# Reshaping a minibinder against a Bacillaceae response regulator

A phenylalanine on a helix, with tryptophans nearby, marked the site on this target, a two-component system response regulator from Bacillaceae. The binder was an 88-residue miniprotein. Every structure, and every verdict on whether a swap helped or hurt binding, was computed rather than measured.

Target: MYTVVLVDDSWFIRQWLKQILEQTDRYQVIAESSNGREALPIYKKHHPDIVIMDLIMDDLDGFQTLSLMKRLFPDAKVIMCSSLAQPHIIQRCLDLGAKDFIEKPYFEDLTRKLDKVLID

Starting binder: QTVTIKVKVPKDKVDTTKFGKEPKELGPNFVYEVMLKDEKLFVFVFADGAKVEGVRAEKEGDNYVITFTIEPDPDSPKKLNPIPVEPQ

Computed backbone of the complex, before any changes:
């Protein structure tokens, strides 16, 4: 059972992602954060196998949060999840250390992408 | 008893970059949210003890008019799935 932390300021997105993951036998959401600032201590407390992280958030956005998380926890595995999916945005996420990118609201490949990062 | 609910959403209030932080309330235990992506409205509906039988959208001036057809269903699984609709 792989552990997941969700970081997204949208209640609907967090519940939808959790629903998809909980229908599997492989993934368990162990904590949620509604903002980037709290994501860092939540990661430290829970040490999840993977983080699914929103890009557009108030205060500390997803780029800043990803950068800080990878700096403080170099082994952190993060998949970014955003409706902004222009190639330069995706490349910036990857350059900052994200393992993959998921475009909202197209979650058909969510489980496959997590498997690729964690199992394959 | 089937219930039909209509909501009017200004087109400039439909977010294309992020969902809102909190769900929009239509009544007790009945919330929704909308997102425009690739010219489709993704309508998310959660209604405890009910099922959504139909969702449609129409363009009306500067608004989308979204119509929800809901039937009581105490055995309904508490599921949250987007329902893509093309505004007419």

In the starting model, binder Val31, Glu33 and Phe44 gathered around target Phe12. Binder Lys18 and Lys21 met the acidic patch formed by target Asp9 and Asp58, while binder Lys37 paired with target Glu103. Each design was made from, and compared with, the best so far, called the parent.

## 1. V31I/F42Y/F44S

V31I/F42Y/F44S was predicted to bind worse. In the parent's sheet, Val31 touched target Phe12, Phe42 lay against target Pro105 and Tyr106, and Phe44 against target Phe12 and Trp16. The variant could not be placed reliably, but serine would plausibly leave those last rings poorly covered.

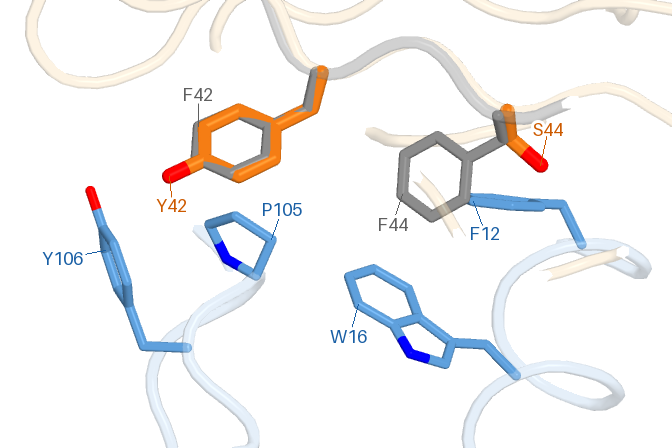
F42Y and F44S near target Phe12, Trp16, Pro105 and Tyr106, with old side chains gray, new ones orange and target residues blue. Only one of the repeated predictions is pictured each time, with dashes for its possible hydrogen bonds; the text follows the consensus of the predictions, so the two can differ.

## 2. T17S/F19N/E33D/F44V

T17S/F19N/E33D/F44V was inferior by the score, and its docking was uncertain. In the parent's loop, Thr17 hydrogen-bonded through its backbone to target Ser83, and Phe19 rested on target Ile13. Removing the rings at binder positions 19 and 44 may have cost too much nonpolar surface.

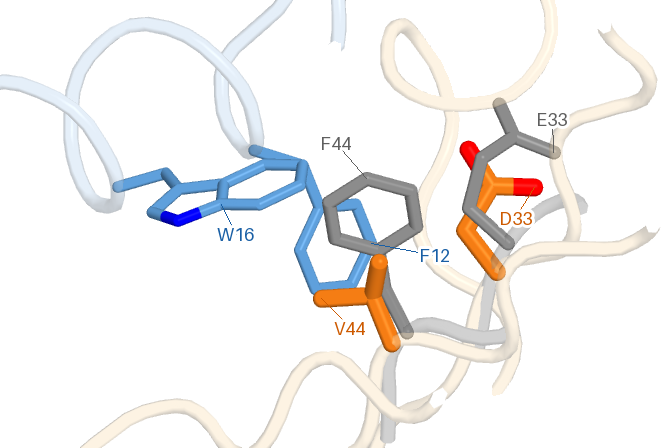
F44V and E33D beside target Phe12 and Trp16.

## 3. F44Y/N81V

F44Y/N81V was predicted to be harmful. Tyrosine added a hydroxyl where the binder faced target Phe12 and Trp16, and valine could not reproduce the side-chain hydrogen bond from binder Asn81 to target Gln19. With no dependable model of the complex, either remained a possible cause.

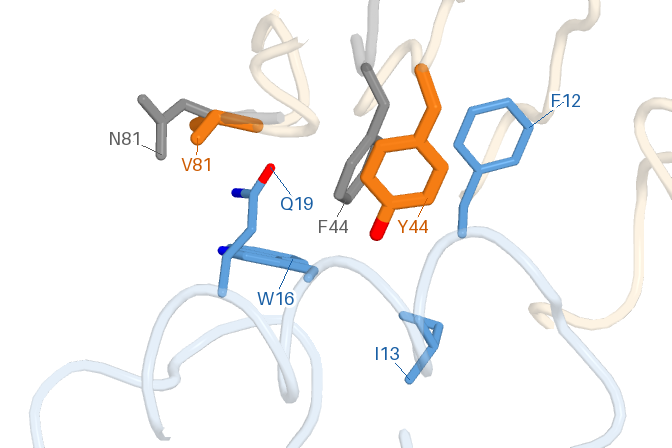
F44Y and N81V with target Phe12, Ile13, Trp16 and Gln19.

## 4. I5L/F44L

I5L/F44L was predicted to bind better and became the parent. Binder position 5, on the first strand, had no lasting target contact before or after. Leu44 kept the packing against target Phe12 and Trp16, and binder Phe19 now reached that tryptophan too. A smaller but still hydrophobic side chain may have fitted these rings better, though neither swap was tested alone.

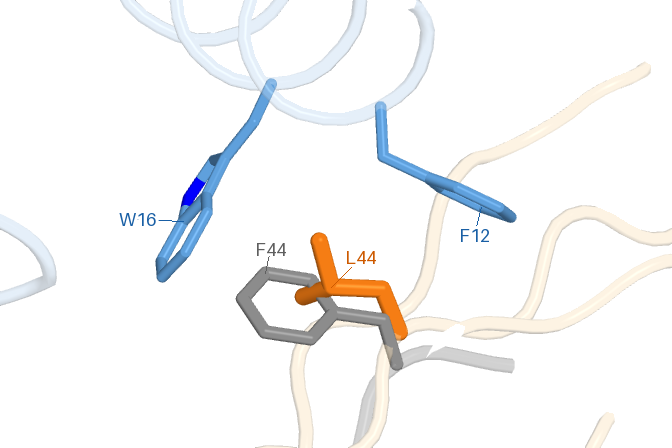
F44L against target Phe12 and Trp16.

## 5. T17K/F19Q/D38Y/F42W

By the score, T17K/F19Q/D38Y/F42W was far inferior, and no reliable arrangement emerged. The swaps removed the binder ring lying on target Ile13 and Trp16, replaced the aspartate hydrogen-bonded to target Tyr106, and enlarged the ring beside target Pro105. Lost packing and crowding were both plausible.

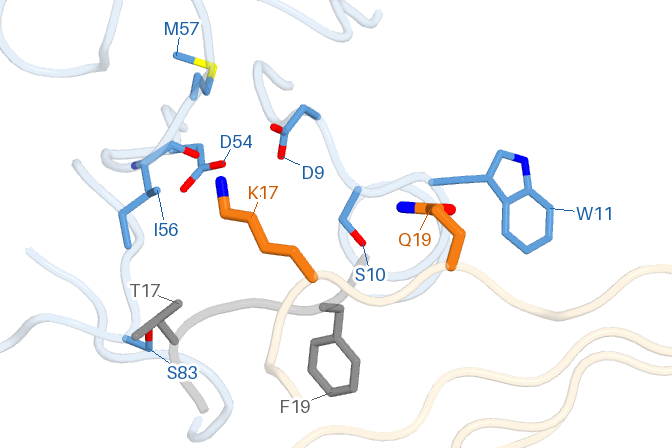
T17K and F19Q laid onto the parent's pose, near target Asp9, Ser10, Ile56 and Ser83.

## 6. F19N/V31M/K79E

Predicted binding was worse with F19N/V31M/K79E, which had no clear placement. Binder Lys79 had only grazed target Gln19, so the likelier causes were a polar asparagine facing target Ile13 and Trp16 or a longer side chain facing target Phe12.

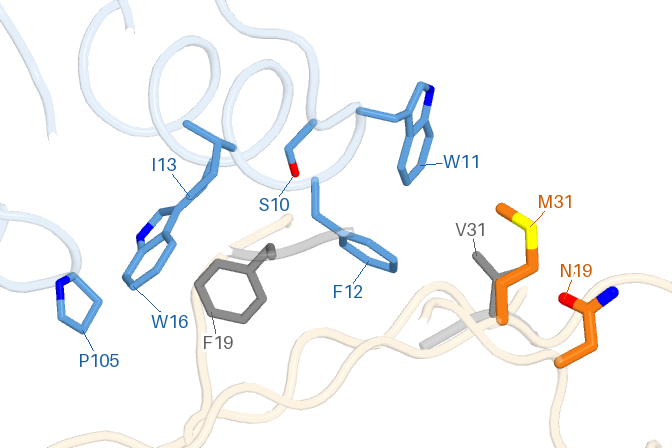
F19N and V31M laid onto the parent's pose, near target Phe12, Ile13 and Trp16.

## 7. G27I/V31L/E33D/P84E

G27I/V31L/E33D/P84E was superior by the score, and all its swaps were carried forward. Binder Leu31 lay against target Trp11, where valine had met target Phe12, while the shorter Asp33 stayed on that phenylalanine. Binder Lys37 gained target Lys104, and binder Phe19 lost target Trp16. Strand positions 27 and 84 made no persistent contact, and this mixed exchange did not clearly explain the gain.

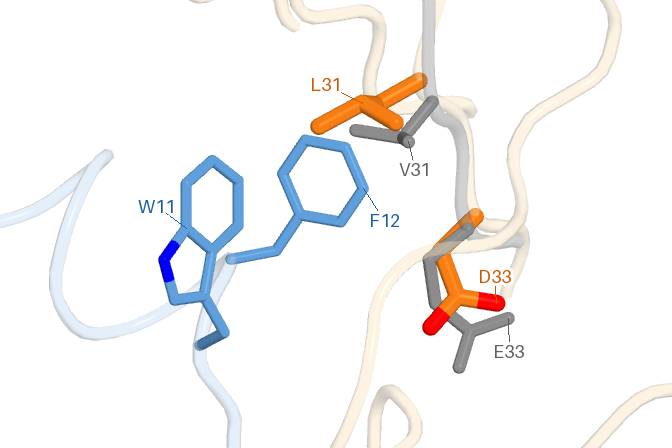
V31L and E33D beside target Trp11 and Phe12.

## 8. K21M/Y32W/K37L/V45I

K21M/Y32W/K37L/V45I was predicted to be very harmful and gave no trustworthy complex. Binder Tyr32 and Val45 had been marginal to the interface, but Lys21 and Lys37 had formed salt bridges with target Asp58 and Glu103. Neutral replacements could not make those pairs, which probably contributed.

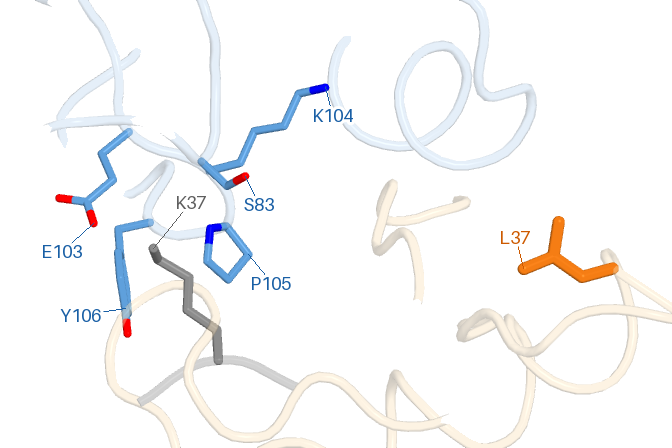
K37L laid onto the parent's pose, among target Ser83, Glu103, Lys104, Pro105 and Tyr106.

## 9. K18I/K21G

K18I/K21G was predicted to bind far worse. In the parent, Lys18 paired with target Asp9 and hydrogen-bonded to the backbone of target Ile56, while Lys21 paired with target Asp58. The variant's position was unresolved, but its loop had lost the charges suited to this acidic patch, and glycine may also have loosened it.

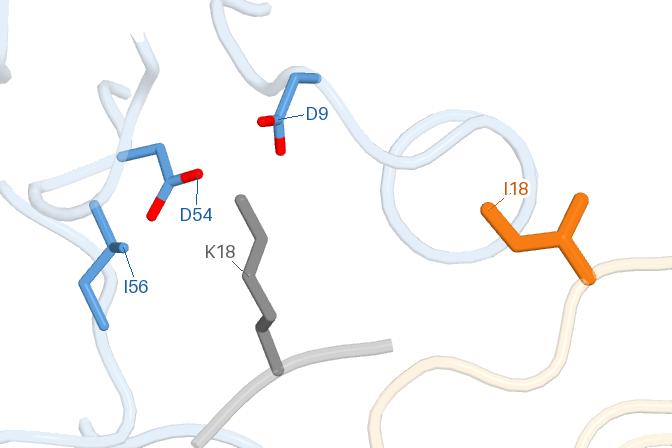
K18I laid onto the parent's pose, near target Asp9, Asp54 and Ile56.

## 10. G20Y/D38P

G20Y/D38P came out far inferior by the score, without a convincing binding mode. The backbone of binder Gly20 had hydrogen-bonded to target Ser10, where a tyrosine may have been too bulky. Proline at binder position 38 removed a charge unfavorably close to target Glu103, but also the group that bonded to target Tyr106.

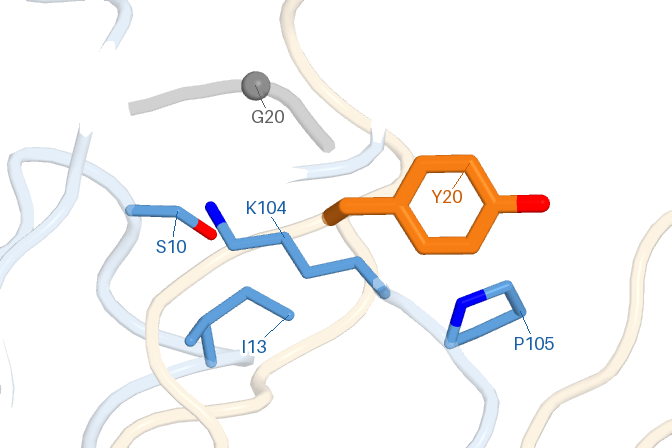
G20Y laid onto the parent's pose, near target Ser10, Ile13, Lys104 and Pro105.

## 11. L31F/L44F/F46Y

Much worse binding was predicted for L31F/L44F/F46Y. Binder Phe31 lost leucine's contact with target Trp11 and only brushed target Phe12, and binder Leu80 came off target Trp16. Yet Phe44 added target Ile13, Tyr46 kept its packing on target Trp11 and Phe12, and binder Asn81 regained its bond to target Gln19. The bulkier sheet may have fitted the helix less well despite these additions.

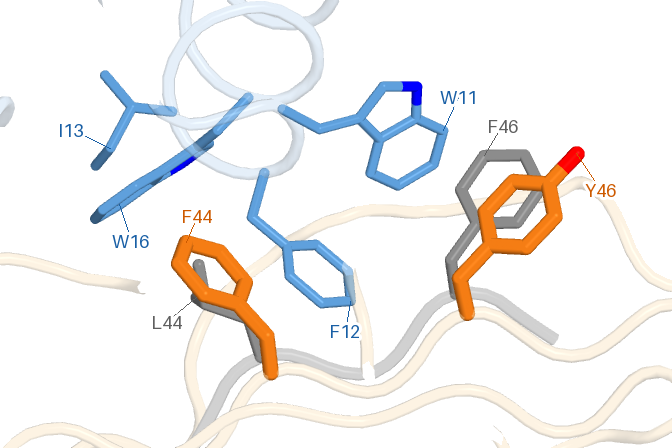
L44F and F46Y against target Trp11, Phe12, Ile13 and Trp16.

## 12. K21I/L31Y

K21I/L31Y was inferior to the parent by the score. Binder Ile21 kept the main-chain hydrogen bond with target Trp11 and the packing on target Asp9, but lost the salt bridge to target Asp58. Binder Tyr31, like phenylalanine before it, gave up target Trp11, and binder Leu80 lost target Gln15. Both charge and fit may have suffered.

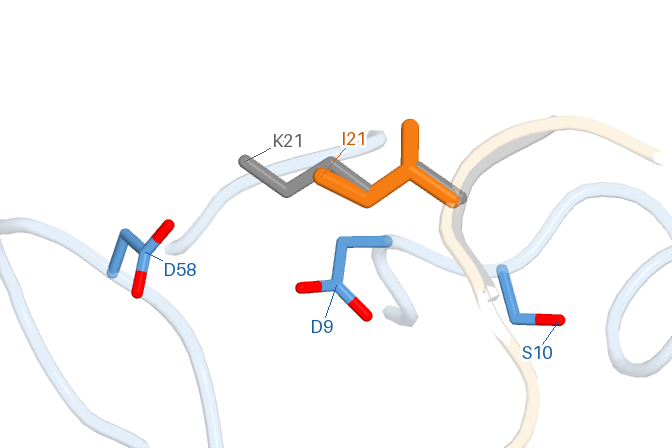
K21I near target Asp9, Ser10 and Asp58.

## 13. D33M/V45W

D33M/V45W was predicted to be strongly harmful. Locally little changed: binder Met33 still lay on target Phe12, and Trp45 hardly reached it. Elsewhere, binder Phe46 lost target Trp11 and Phe12, and binder Lys37 lost target Lys104, while contacts appeared with target Leu84 and Gln19. A shift in how the sheet sat could account for the drop.

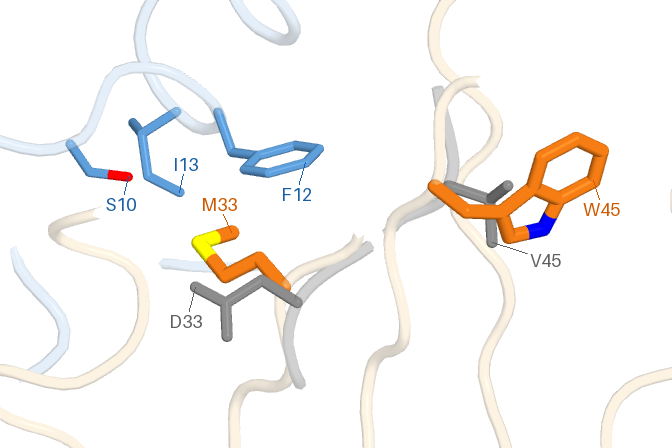
D33M and V45W near target Ser10, Phe12 and Ile13.

## 14. K21H/D38L/F42L/L44G

The score put K21H/D38L/F42L/L44G far below the parent, and its orientation was uncertain. Glycine left no side chain to cover target Phe12 and Trp16, and mostly neutral histidine was probably a poor partner for target Asp58. The binder residues facing target Tyr106 changed too, so no single cause could be assigned.

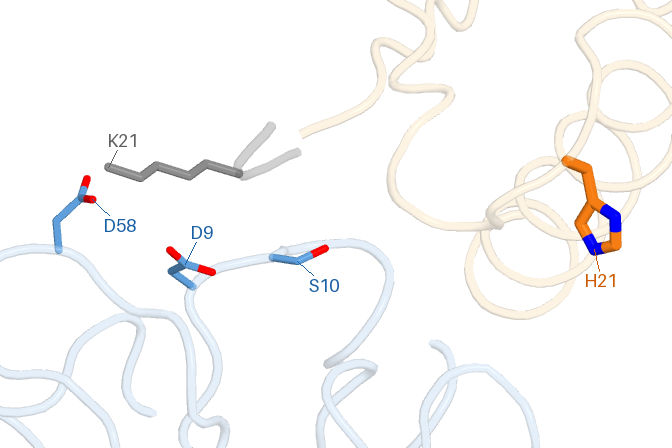
K21H laid onto the parent's pose, near target Asp9, Ser10 and Asp58.

## 15. D15N/T17V

D15N/T17V was predicted to bind worse. Binder position 15 had no stable contact in either form. Val17 lost the hydrogen bond to target Ser83, and binder Lys37 slipped off target Lys104. Because that bond came from the backbone, the effect was presumably indirect, with either swap altering the loop's shape.

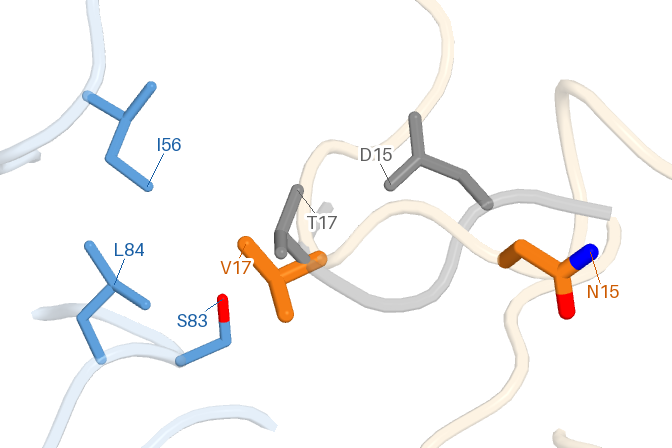
T17V and D15N near target Ile56, Ser83 and Leu84.

## 16. F19D/K37E/F42V/L44D

F19D/K37E/F42V/L44D was far inferior by the score and could not be docked with confidence. On the parent's geometry, binder Glu37 would repel target Glu103, and the new aspartates would face target Ile13, Phe12 and Trp16, where burying charge should be costly. Valine also offered less surface to target Pro105 and Tyr106.

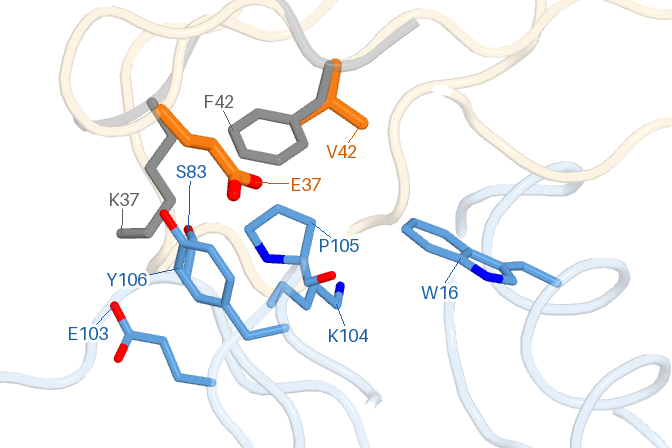
K37E and F42V laid onto the parent's pose, near target Glu103, Pro105 and Tyr106.

## 17. G20S/L80I/N81D

G20S/L80I/N81D was predicted to be helpful and was kept. Binder Ser20 preserved the backbone bond to target Ser10. In another loop, Ile80 added target Trp11 while retaining target Phe12, Gln15 and Trp16 and the backbone bond to target Gln19. Position 81 had no lasting contact before or after. Binder Thr17 also gained target Leu84, and binder Leu31 gained target Phe12, suggesting a closer fit overall.

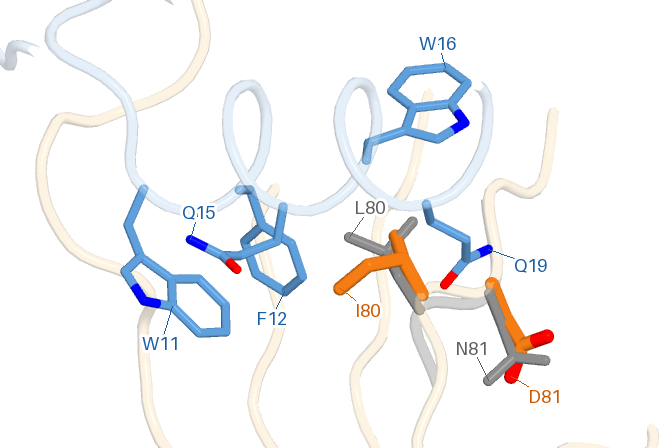
L80I and N81D with target Trp11, Phe12, Gln15, Trp16 and Gln19.

## What this target wants from a binder

Design 17 was the best overall and was predicted to bind far better than the start. It carried I5L/G20S/G27I/V31L/E33D/F44L/L80I/N81D/P84E.

Final binder: QTVTLKVKVPKDKVDTTKFSKEPKELIPNFLYDVMLKDEKLFVLVFADGAKVEGVRAEKEGDNYVITFTIEPDPDSPKKIDPIEVEPQ

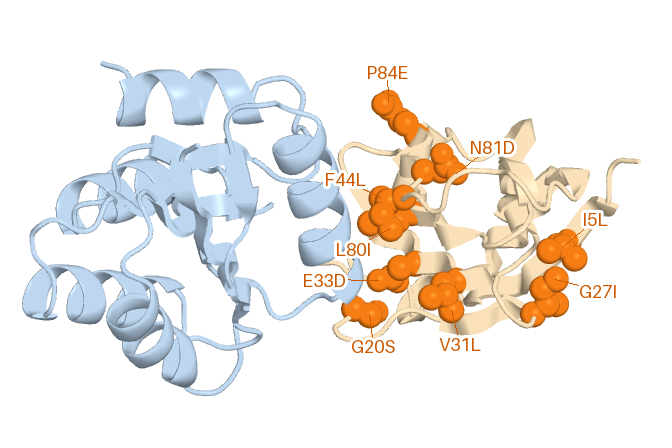
The whole final complex, with the target pale blue, the binder pale orange and side chains that differ from the start as orange spheres.

The predictions favored medium-sized aliphatic side chains against the target's aromatic Trp11, Phe12 and Trp16. Binder Leu31, Leu44 and Ile80 supplied these, supported by Pro23, Asp33, Phe46 and Pro82. Every improved design also kept binder Phe19 on target Ile13 and binder Phe42 on target Pro105 and Tyr106.

Around that core, they favored lysines at binder positions 18, 21 and 37, matched to target Asp9, Asp58 and Glu103. They also favored a loop with Thr17 and a small residue at position 20, whose backbone could bond to target Ser83 and Ser10.

Swaps always came in groups, so single-position rules remained inferences. With that caution, the predictions argued against removing those lysines, putting polar residues at binder position 19, adding rings at 31, or giving 44 anything tiny, charged or aromatic.